Target, a winged helix DNA-binding protein from Alphaproteobacteria: MSRNANDKIWDVILFIGLHDSSAVPLASSDIFLGTELPKRTVIRIIDKLETLNVVKKTTDTQDRRVTRVQFTPVFTRLFDRHLEECFGQQLELFRGFL

Starting binder, a nanobody (VHH): QVQLVESGGGLVQAGGSLRLSCAASGFTFSNYPMRWYRQAPGKEREWVAAILSSGRTTYYADSVKGRFTISRDNAKNTVYLQMNSLKPEDTAVYYCNVALPSDYEDDLDYWGQGTQVTVSA

Computed backbone of the complex, before any changes:
Amino acid sequence: MSRNANDKIWDVILFIGLHDSSAVPLASSDIFLGTELPKRTVIRIIDKLETLNVVKKTTDTQDRRVTRVQFTPVFTRLFDRHLEECFGQQLELFRGFL
Amino acid sequence: QVQLVESGGGLVQAGGSLRLSCAASGFTFSNYPMRWYRQAPGKEREWVAAILSSGRTTYYADSVKGRFTISRDNAKNTVYLQMNSLKPEDTAVYYCNVALPSDYEDDLDYWGQGTQVTVSA
Repeated sequence: MSRNANDKIWDVILFIGLHDSSAVPLASSDIFLGTELPKRTVIRIIDKLETLNVVKKTTDTQDRRVTRVQFTPVFTRLFDRHLEECFGQQLELFRGFL
Repeated sequence: QVQLVESGGGLVQAGGSLRLSCAASGFTFSNYPMRWYRQAPGKEREWVAAILSSGRTTYYADSVKGRFTISRDNAKNTVYLQMNSLKPEDTAVYYCNVALPSDYEDDLDYWGQGTQVTVSA
């Protein structure tokens, strides 16, 4: 099945949401591997999501080549509400698949 | 300066187990996913397993699912491959791998020198 630009953006959002952790923000290299999208495509999507206030980017203090990515607090609530509306009590099962 | 050093290979009978280790240095280990590959004589190098930077998410080739387990210890800068129920077709040189950012669009792959695993019938 072919994927359009919106499908790729959603794949990145879902990956971040399923792997997001307040203790350890995702490294961008994990996103490249986990979504199977080209590095350049993922970087462009993350930049777009940052301008939309969906994600925050931080530079790792130990390795300035590494970008850490996490949802903003506002988007975290929107994302969690969306999952509850679409999946209800299956939300925990959905997160458990990864 | 990036260095990956595999160890733990050897000769084992079919059905046996081995645990491979890969010691990493020269980069911030905990920031990057790590992978294992293998190459049998006369064959192309094939992917075996991958583990994300935190160690919580893992991926496996179909040929090793249920038998091999990848793990990492970010405090020791080491990635492991536990290989159980070994078969003669698992005989190969095993390599650990990391892809790191470069000045160009593509990441650069770094490889260890490999460790030989030989599984006798």

The site spans helical target residues, including Phe15, His19, Asp30, Leu33, Lys39 and Arg40, a loop around Ser22 and Val24, and a polar loop from Asp60 to Val66 beside the strand residue Arg68. Initially, the nanobody's CDR1 reaches the polar loop, CDR2 lies against Phe15, Asp30 and Leu33, and CDR3 meets Lys39, Arg40 and Arg65. Numbering is sequential along each chain, rather than by an antibody scheme.

Structures and outcomes alike are computed, so a prediction, not an assay, decides each verdict. Each variant is compared with the parent sequence, the best design at that point.

## Variant 1: Tyr32→Trp

Modeling suggests that Tyr32→Trp loosens binding relative to the parent sequence. This CDR1 tyrosine hydrogen-bonds to target Asp63 and rests against Val66. The variant cannot be placed reliably, so its contacts are unknown, but tryptophan is bulkier and lacks the hydroxyl, and either difference could matter. Tyr32 stays.

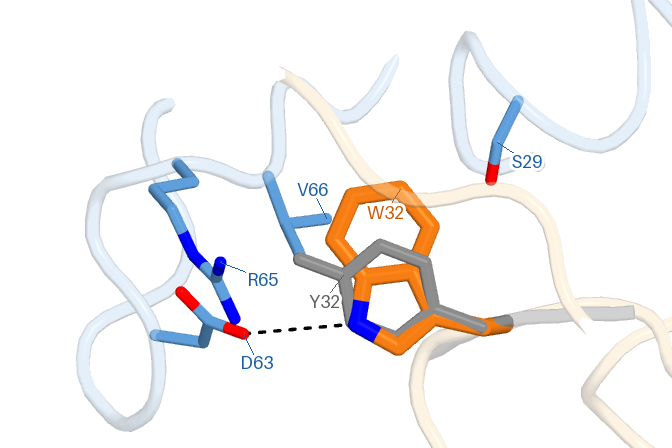
Tyr32→Trp near target Asp63, Arg65 and Val66, with the old side chain gray, the new one orange and target residues blue. Throughout, dashed lines are the polar contacts of just the one model drawn; the discussion ignores those that don't recur across predictions.

## Variant 2: Asn31→Ser

The predicted binding change for Asn31→Ser is a large increase. In CDR1, asparagine hydrogen-bonds to target Asp60 and Arg68 and touches Val66. Serine gives up Arg68, keeps the other two and adds a backbone hydrogen bond to target Ser29. Binder Tyr32 also settles against Asp63, so the shorter side chain may let CDR1 seat more closely. The edit is carried forward.

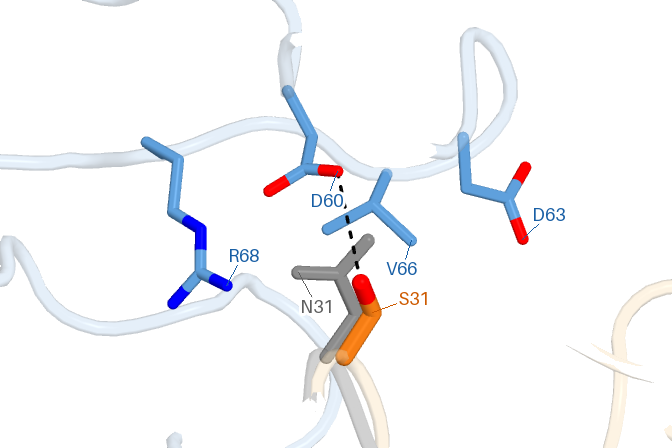
Asn31→Ser near target Asp60, Val66 and Arg68.

## Variant 3: Thr28→Tyr

Judged against the parent sequence, the Thr28→Tyr variant's predicted hold is firmer. Both side chains lie against target Gln62 and Asp63, but the ring offers a broader surface, which may steady CDR1. Elsewhere, binder Tyr32 and Ser53 gain hydrogen bonds to target Arg65 and Arg68 respectively, and binder Ser54 meets Val24. Tyr28 is kept.

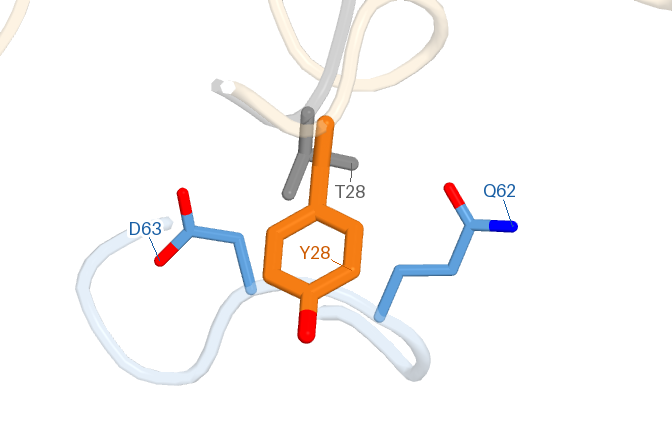
Thr28→Tyr beside target Gln62 and Asp63.

## Variant 4: Tyr59→Phe

Relative to the parent sequence, Tyr59→Phe is predicted to bind better. The CDR2 tyrosine hydrogen-bonds to target His19 and touches Leu33. Without its hydroxyl, the ring nestles against Phe15, His19 and Leu33, while binder Leu52 also gains contact with Phe15. This largely nonpolar patch seems to reward ring packing more than the hydrogen bond. Phe59 joins the parent sequence.

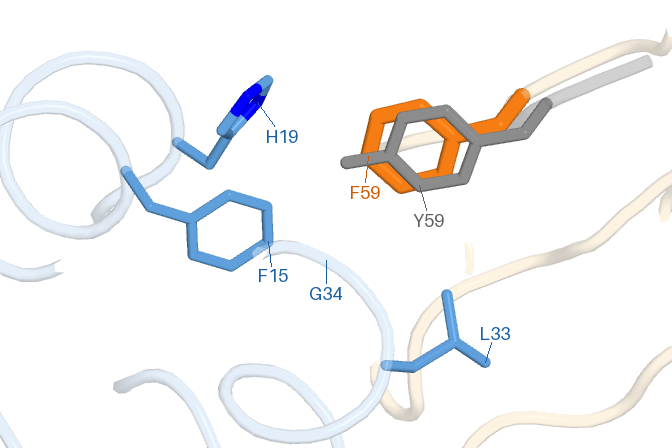
Tyr59→Phe among target Phe15, His19 and Leu33.

## Variant 5: Leu52→Ile/Arg56→Gln

The expected effect of Leu52→Ile/Arg56→Gln on affinity is beneficial. Both positions are in CDR2. Isoleucine keeps leucine's contact with target Asp30 but loses Phe15, while glutamine hydrogen-bonds to target Ser22 where arginine only grazed Ser21. Binder Pro33 and Arg35 lose some packing. The new bond may outweigh these losses, though neither edit can be credited alone. Both are carried forward.

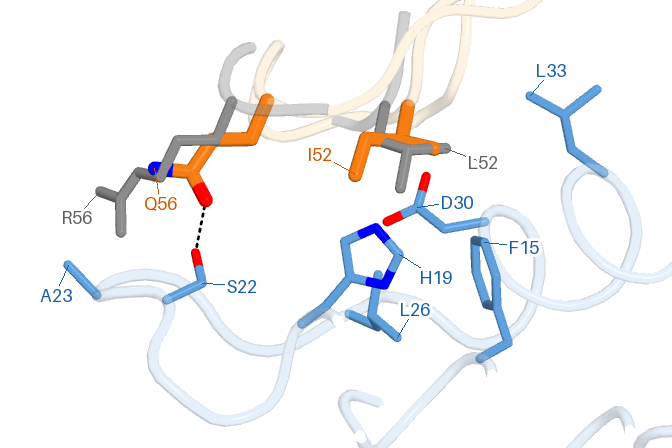
Leu52→Ile/Arg56→Gln near target Phe15, Ser22 and Asp30.

## Variant 6: Tyr28→His/Ile52→Lys

Modeling suggests that Tyr28→His/Ile52→Lys greatly loosens binding. In the parent sequence, Tyr28 covers target Gln62 and Asp63, and Ile52 meets Asp30. The variant has no dependable modeled position. Lysine might pair with Asp30, but would also bring charge near target Phe15 and Leu33, and histidine offers a smaller ring. The cause remains unresolved, and both edits are dropped.

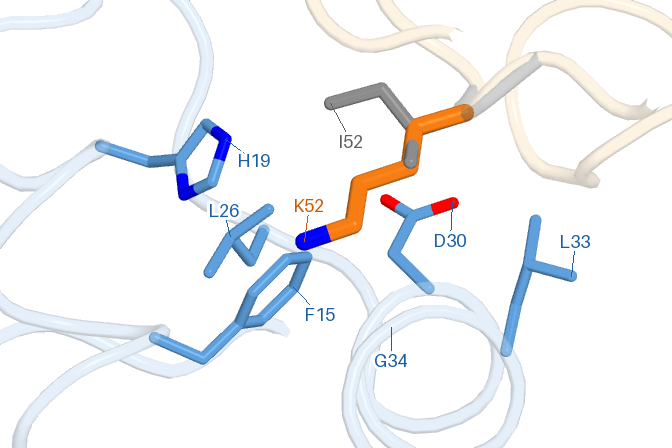
Ile52→Lys, laid onto the parent's pose, near target Phe15, Asp30 and Leu33.

## Variant 7: Ile52→Val

The predicted binding change for Ile52→Val is a decrease. Both residues touch target Asp30, so the contacts do not explain the difference. Valine is one carbon smaller and may fill the space less completely. Ile52 remains.

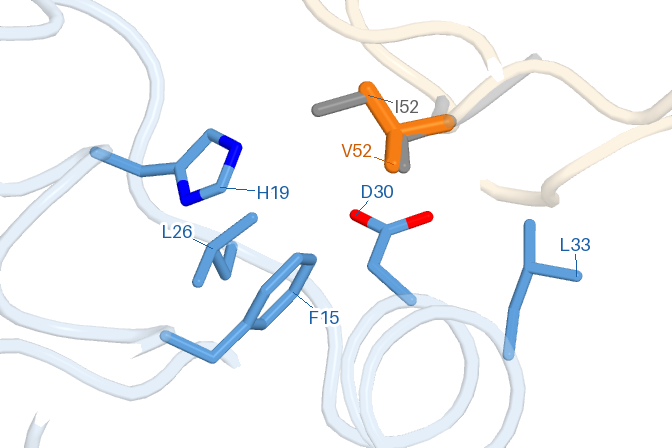
Ile52→Val near target Leu26, Asp30 and Leu33.

## Variant 8: Ser53→Phe/Thr57→Pro

Judged against the parent sequence, the Ser53→Phe/Thr57→Pro variant's predicted hold is much looser. Phenylalanine spreads over target Val24, Pro25, Leu26 and Asp30, keeping the backbone bond to Asp30 but losing serine's side-chain bonds to Asp30 and Arg68. Proline touches target Phe15 and His19 but loses threonine's hydrogen bond to His19. Binder Ser30's backbone bond to Arg68 also goes. Lost bonds, crowding or a distorted CDR2 could each contribute. Neither edit is kept.

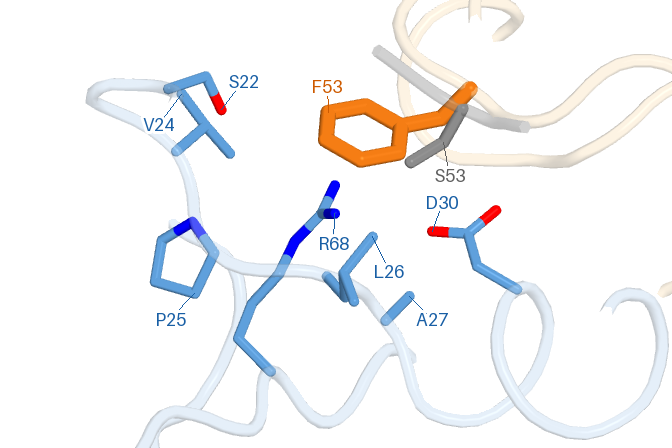
Ser53→Phe near target Val24, Leu26, Asp30 and Arg68.

## Variant 9: Ile52→Asn

Relative to the parent sequence, Ile52→Asn is predicted to bind far worse. Asparagine still touches target Asp30 but gains no hydrogen bond, and binder Tyr32 loses its bond to Arg65. Burying an amide without a partner is costly, which suggests that this position needs a nonpolar side chain despite the nearby acid. The edit is discarded.

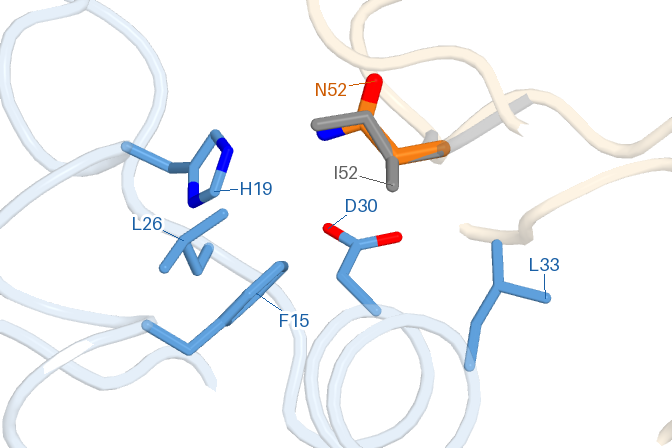
Ile52→Asn near target Phe15, Asp30 and Leu33.

## Variant 10: Arg35→Val/Ile52→Arg

The expected effect of Arg35→Val/Ile52→Arg on affinity is strongly detrimental. In the parent sequence, Arg35 of CDR1 only brushes target Leu33, and Ile52 meets Asp30. No trustworthy arrangement emerges for the variant. The result fits a preference for nonpolar residues at 52, although Val35 may share responsibility. The parent sequence stands.

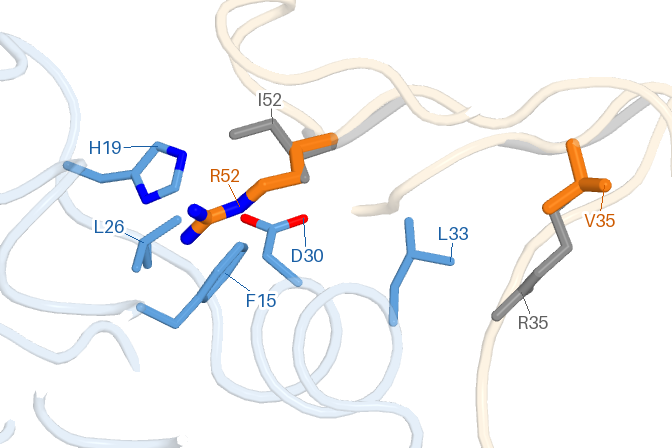
Arg35→Val/Ile52→Arg, laid onto the parent's pose, near target Asp30 and Leu33.

## Variant 11: Ser31→Asn

Modeling suggests that Ser31→Asn, a return to the starting residue, loosens binding. Asparagine keeps the bond to target Asp60 and adds contacts with Arg68 and Val66, but its neighbors pay. Binder Ser30 loses its backbone bond to Arg68, and Tyr32 loses its Asp63 packing and Arg65 bond. As in variant 2, the smaller residue appears to suit the whole loop better. Ser31 stays.

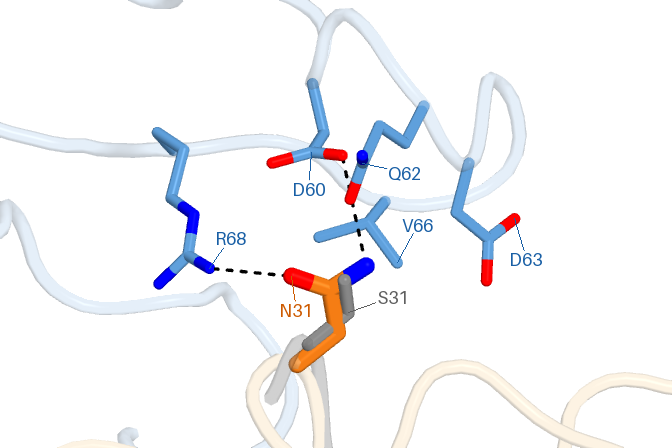
Ser31→Asn near target Asp60, Val66 and Arg68.

## Variant 12: Pro33→Tyr/Pro101→Gln

The predicted binding change for Pro33→Tyr/Pro101→Gln is essentially none. In CDR1, tyrosine keeps the contact with target Ser29 and adds Leu33. In CDR3, glutamine gives up proline's packing and backbone bond with target Arg65 and touches target Phe32 instead. Binder Tyr32 also loses its Arg65 bond. Gains and losses may cancel, or both edits may matter little. The prolines are retained.

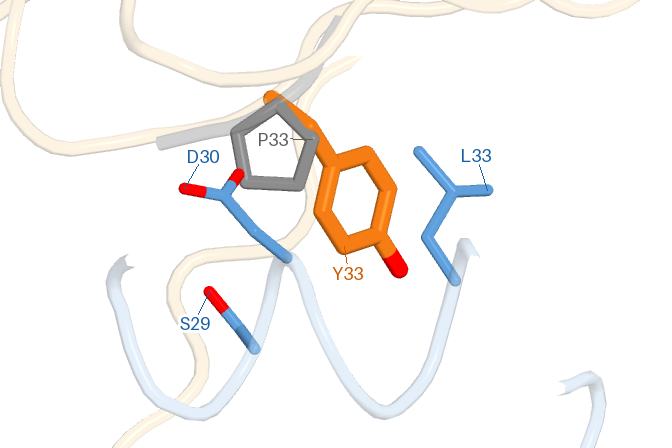
Pro33→Tyr near target Ser29, Asp30 and Leu33.

## Variant 13: Ser53→Ile

Judged against the parent sequence, the Ser53→Ile variant's predicted hold is neither firmer nor looser. Isoleucine trades serine's side-chain bonds for packing against target Val24, Ala27, Asp30 and Arg68, while the backbone bond to Asp30 survives. Binder Ser30 again loses its bond to Arg68. These lost bonds seem replaceable, so they probably do not explain variant 8 by themselves. Ser53 is retained.

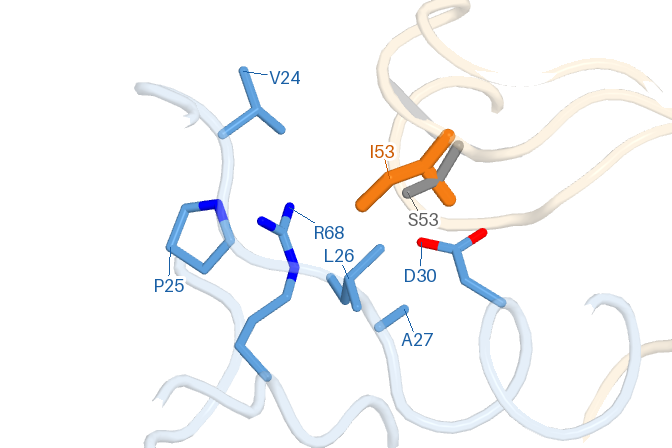
Ser53→Ile near target Val24, Ala27, Asp30 and Arg68.

## Variant 14: Ser31→Ile

Relative to the parent sequence, Ser31→Ile is predicted to bind far worse. Isoleucine touches target Asp63 and Val66 but cannot replace serine's hydrogen bond to Asp60. Binder Ser30 and Tyr32 lose the same contacts as in variant 11. Extra bulk seems to disturb the loop again, this time with no bond to Asp60 to soften the cost. The edit is dropped.

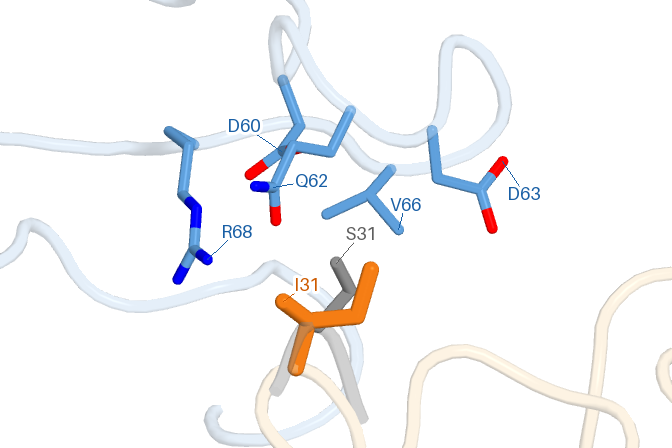
Ser31→Ile near target Asp60, Asp63 and Val66.

## Variant 15: Asp107→Asn

No appreciable effect on affinity is expected from Asp107→Asn. The CDR3 salt bridge to target Lys39 becomes a hydrogen bond, and binder Glu105 adds a backbone bond to the same lysine. Neutral polar contacts apparently serve as well as the charge pair. Asp107 remains.

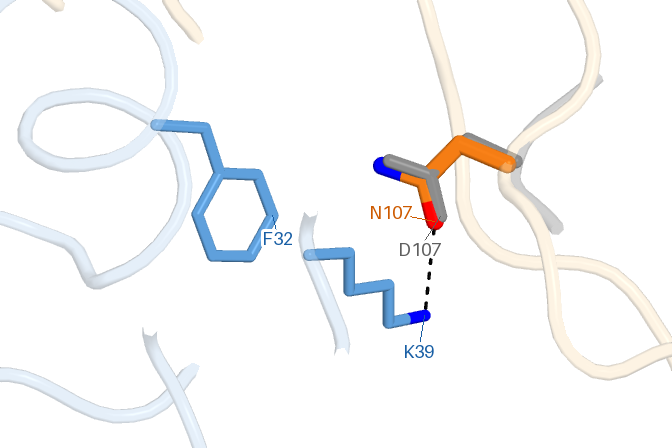
Asp107→Asn near target Phe32 and Lys39.

## Variant 16: Ala50→Leu

Modeling suggests that Ala50→Leu leaves binding about unchanged. Both side chains at this CDR2 position touch target Leu33. With leucine, binder Pro33 and Arg35 regain Leu33, but Phe59 loses it along with target Gly34. The added bulk seems to redistribute the packing without improving it. Ala50 stays.

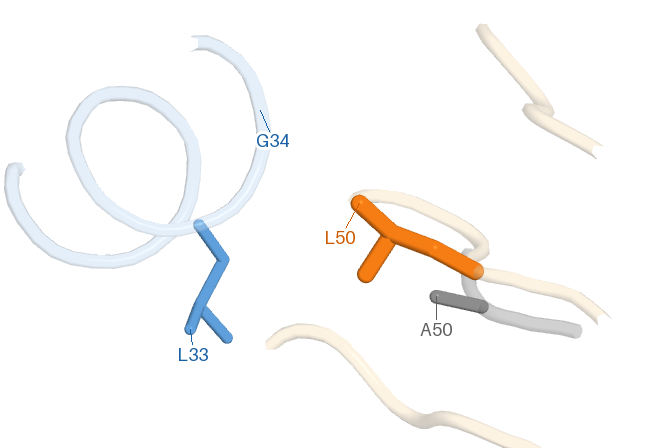
Ala50→Leu beside target Leu33 and Gly34.

## Variant 17: Tyr32→Gly

The predicted binding change for Tyr32→Gly is a large decrease. Tyrosine hydrogen-bonds to target Asp63 and Arg65 and lies against Asp63 and Val66, whereas glycine only skims target Ala27, Ser29 and Asp30. Binder Ser31 also loses its bond to Asp60. Together with the tryptophan result, this suggests that tyrosine's particular shape and chemistry anchor CDR1. The edit is discarded.

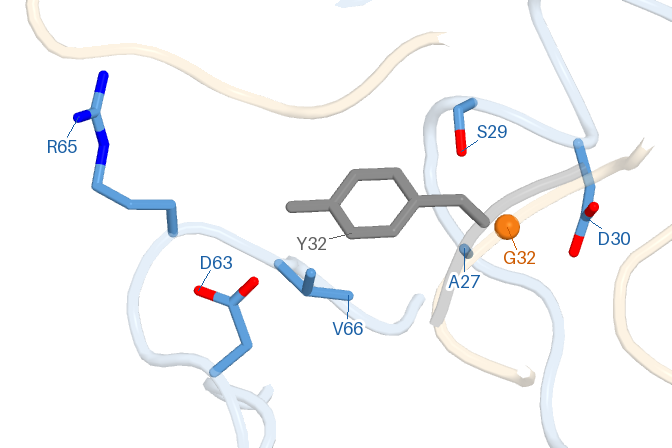
Tyr32→Gly near target Ser29, Asp63, Arg65 and Val66.

## Variant 18: Tyr28→Leu

Judged against the parent sequence, the Tyr28→Leu variant's predicted hold is looser. Leucine still meets target Gln62 and Asp63, but the neighboring contacts shift. Binder Ser31 switches its bond from Asp60 to Arg68, Ser30 loses its backbone bond to Arg68, and Tyr32 loses its Asp63 packing. Tyrosine's flat ring may support the loop better than either leucine or threonine. Tyr28 stays.

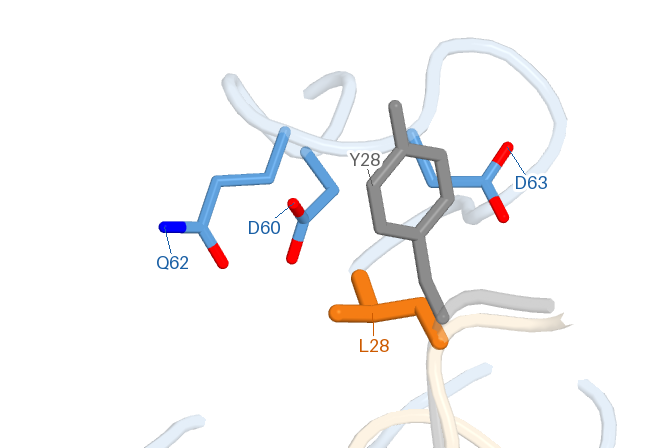
Tyr28→Leu near target Asp60, Gln62 and Asp63.

## What the predictions favor

The best design is variant 5, which carries Thr28→Tyr/Asn31→Ser/Leu52→Ile/Arg56→Gln/Tyr59→Phe. Its interface is modeled with confidence, and it is predicted to bind far better than the starting nanobody.

Final sequence: QVQLVESGGGLVQAGGSLRLSCAASGFYFSSYPMRWYRQAPGKEREWVAAIISSGQTTFYADSVKGRFTISRDNAKNTVYLQMNSLKPEDTAVYYCNVALPSDYEDDLDYWGQGTQVTVSA

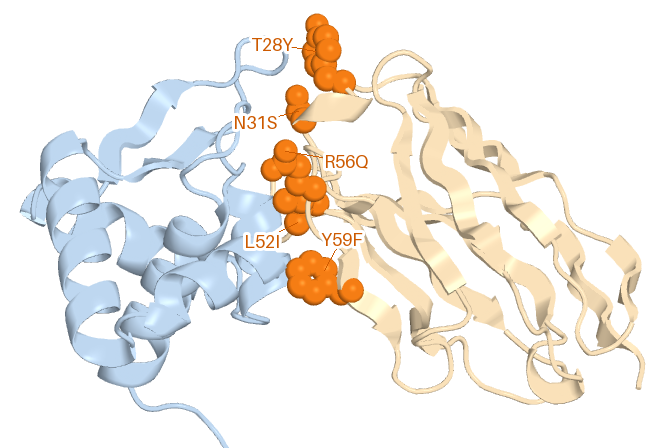
The final complex, with the target pale blue, the binder pale orange and side chains that differ from the start as orange spheres.

Against the target's polar loop, the predictions favor three CDR1 residues working together: tyrosine at 28 over Gln62 and Asp63, a small serine at 31 bonded to Asp60, and tyrosine at 32 engaging Asp63, Arg65 and Val66. In CDR2, they favor nonpolar isoleucine at 52 against target Asp30 and phenylalanine at 59 against target Phe15 and Leu33. Glutamine at 56 supplies a bond to target Ser22, though its benefit is seen only together with Ile52.

Other binder positions appear more tolerant, with Leu50, Ile53, Asn107 and the Tyr33/Gln101 pair leaving predicted binding about level. The predictions argue against bulk at 31, against replacing either CDR1 tyrosine, and against a smaller or polar side chain at 52. Positive charge at 52 and the Phe53/Pro57 pair are also best avoided, although that evidence comes only from combined edits.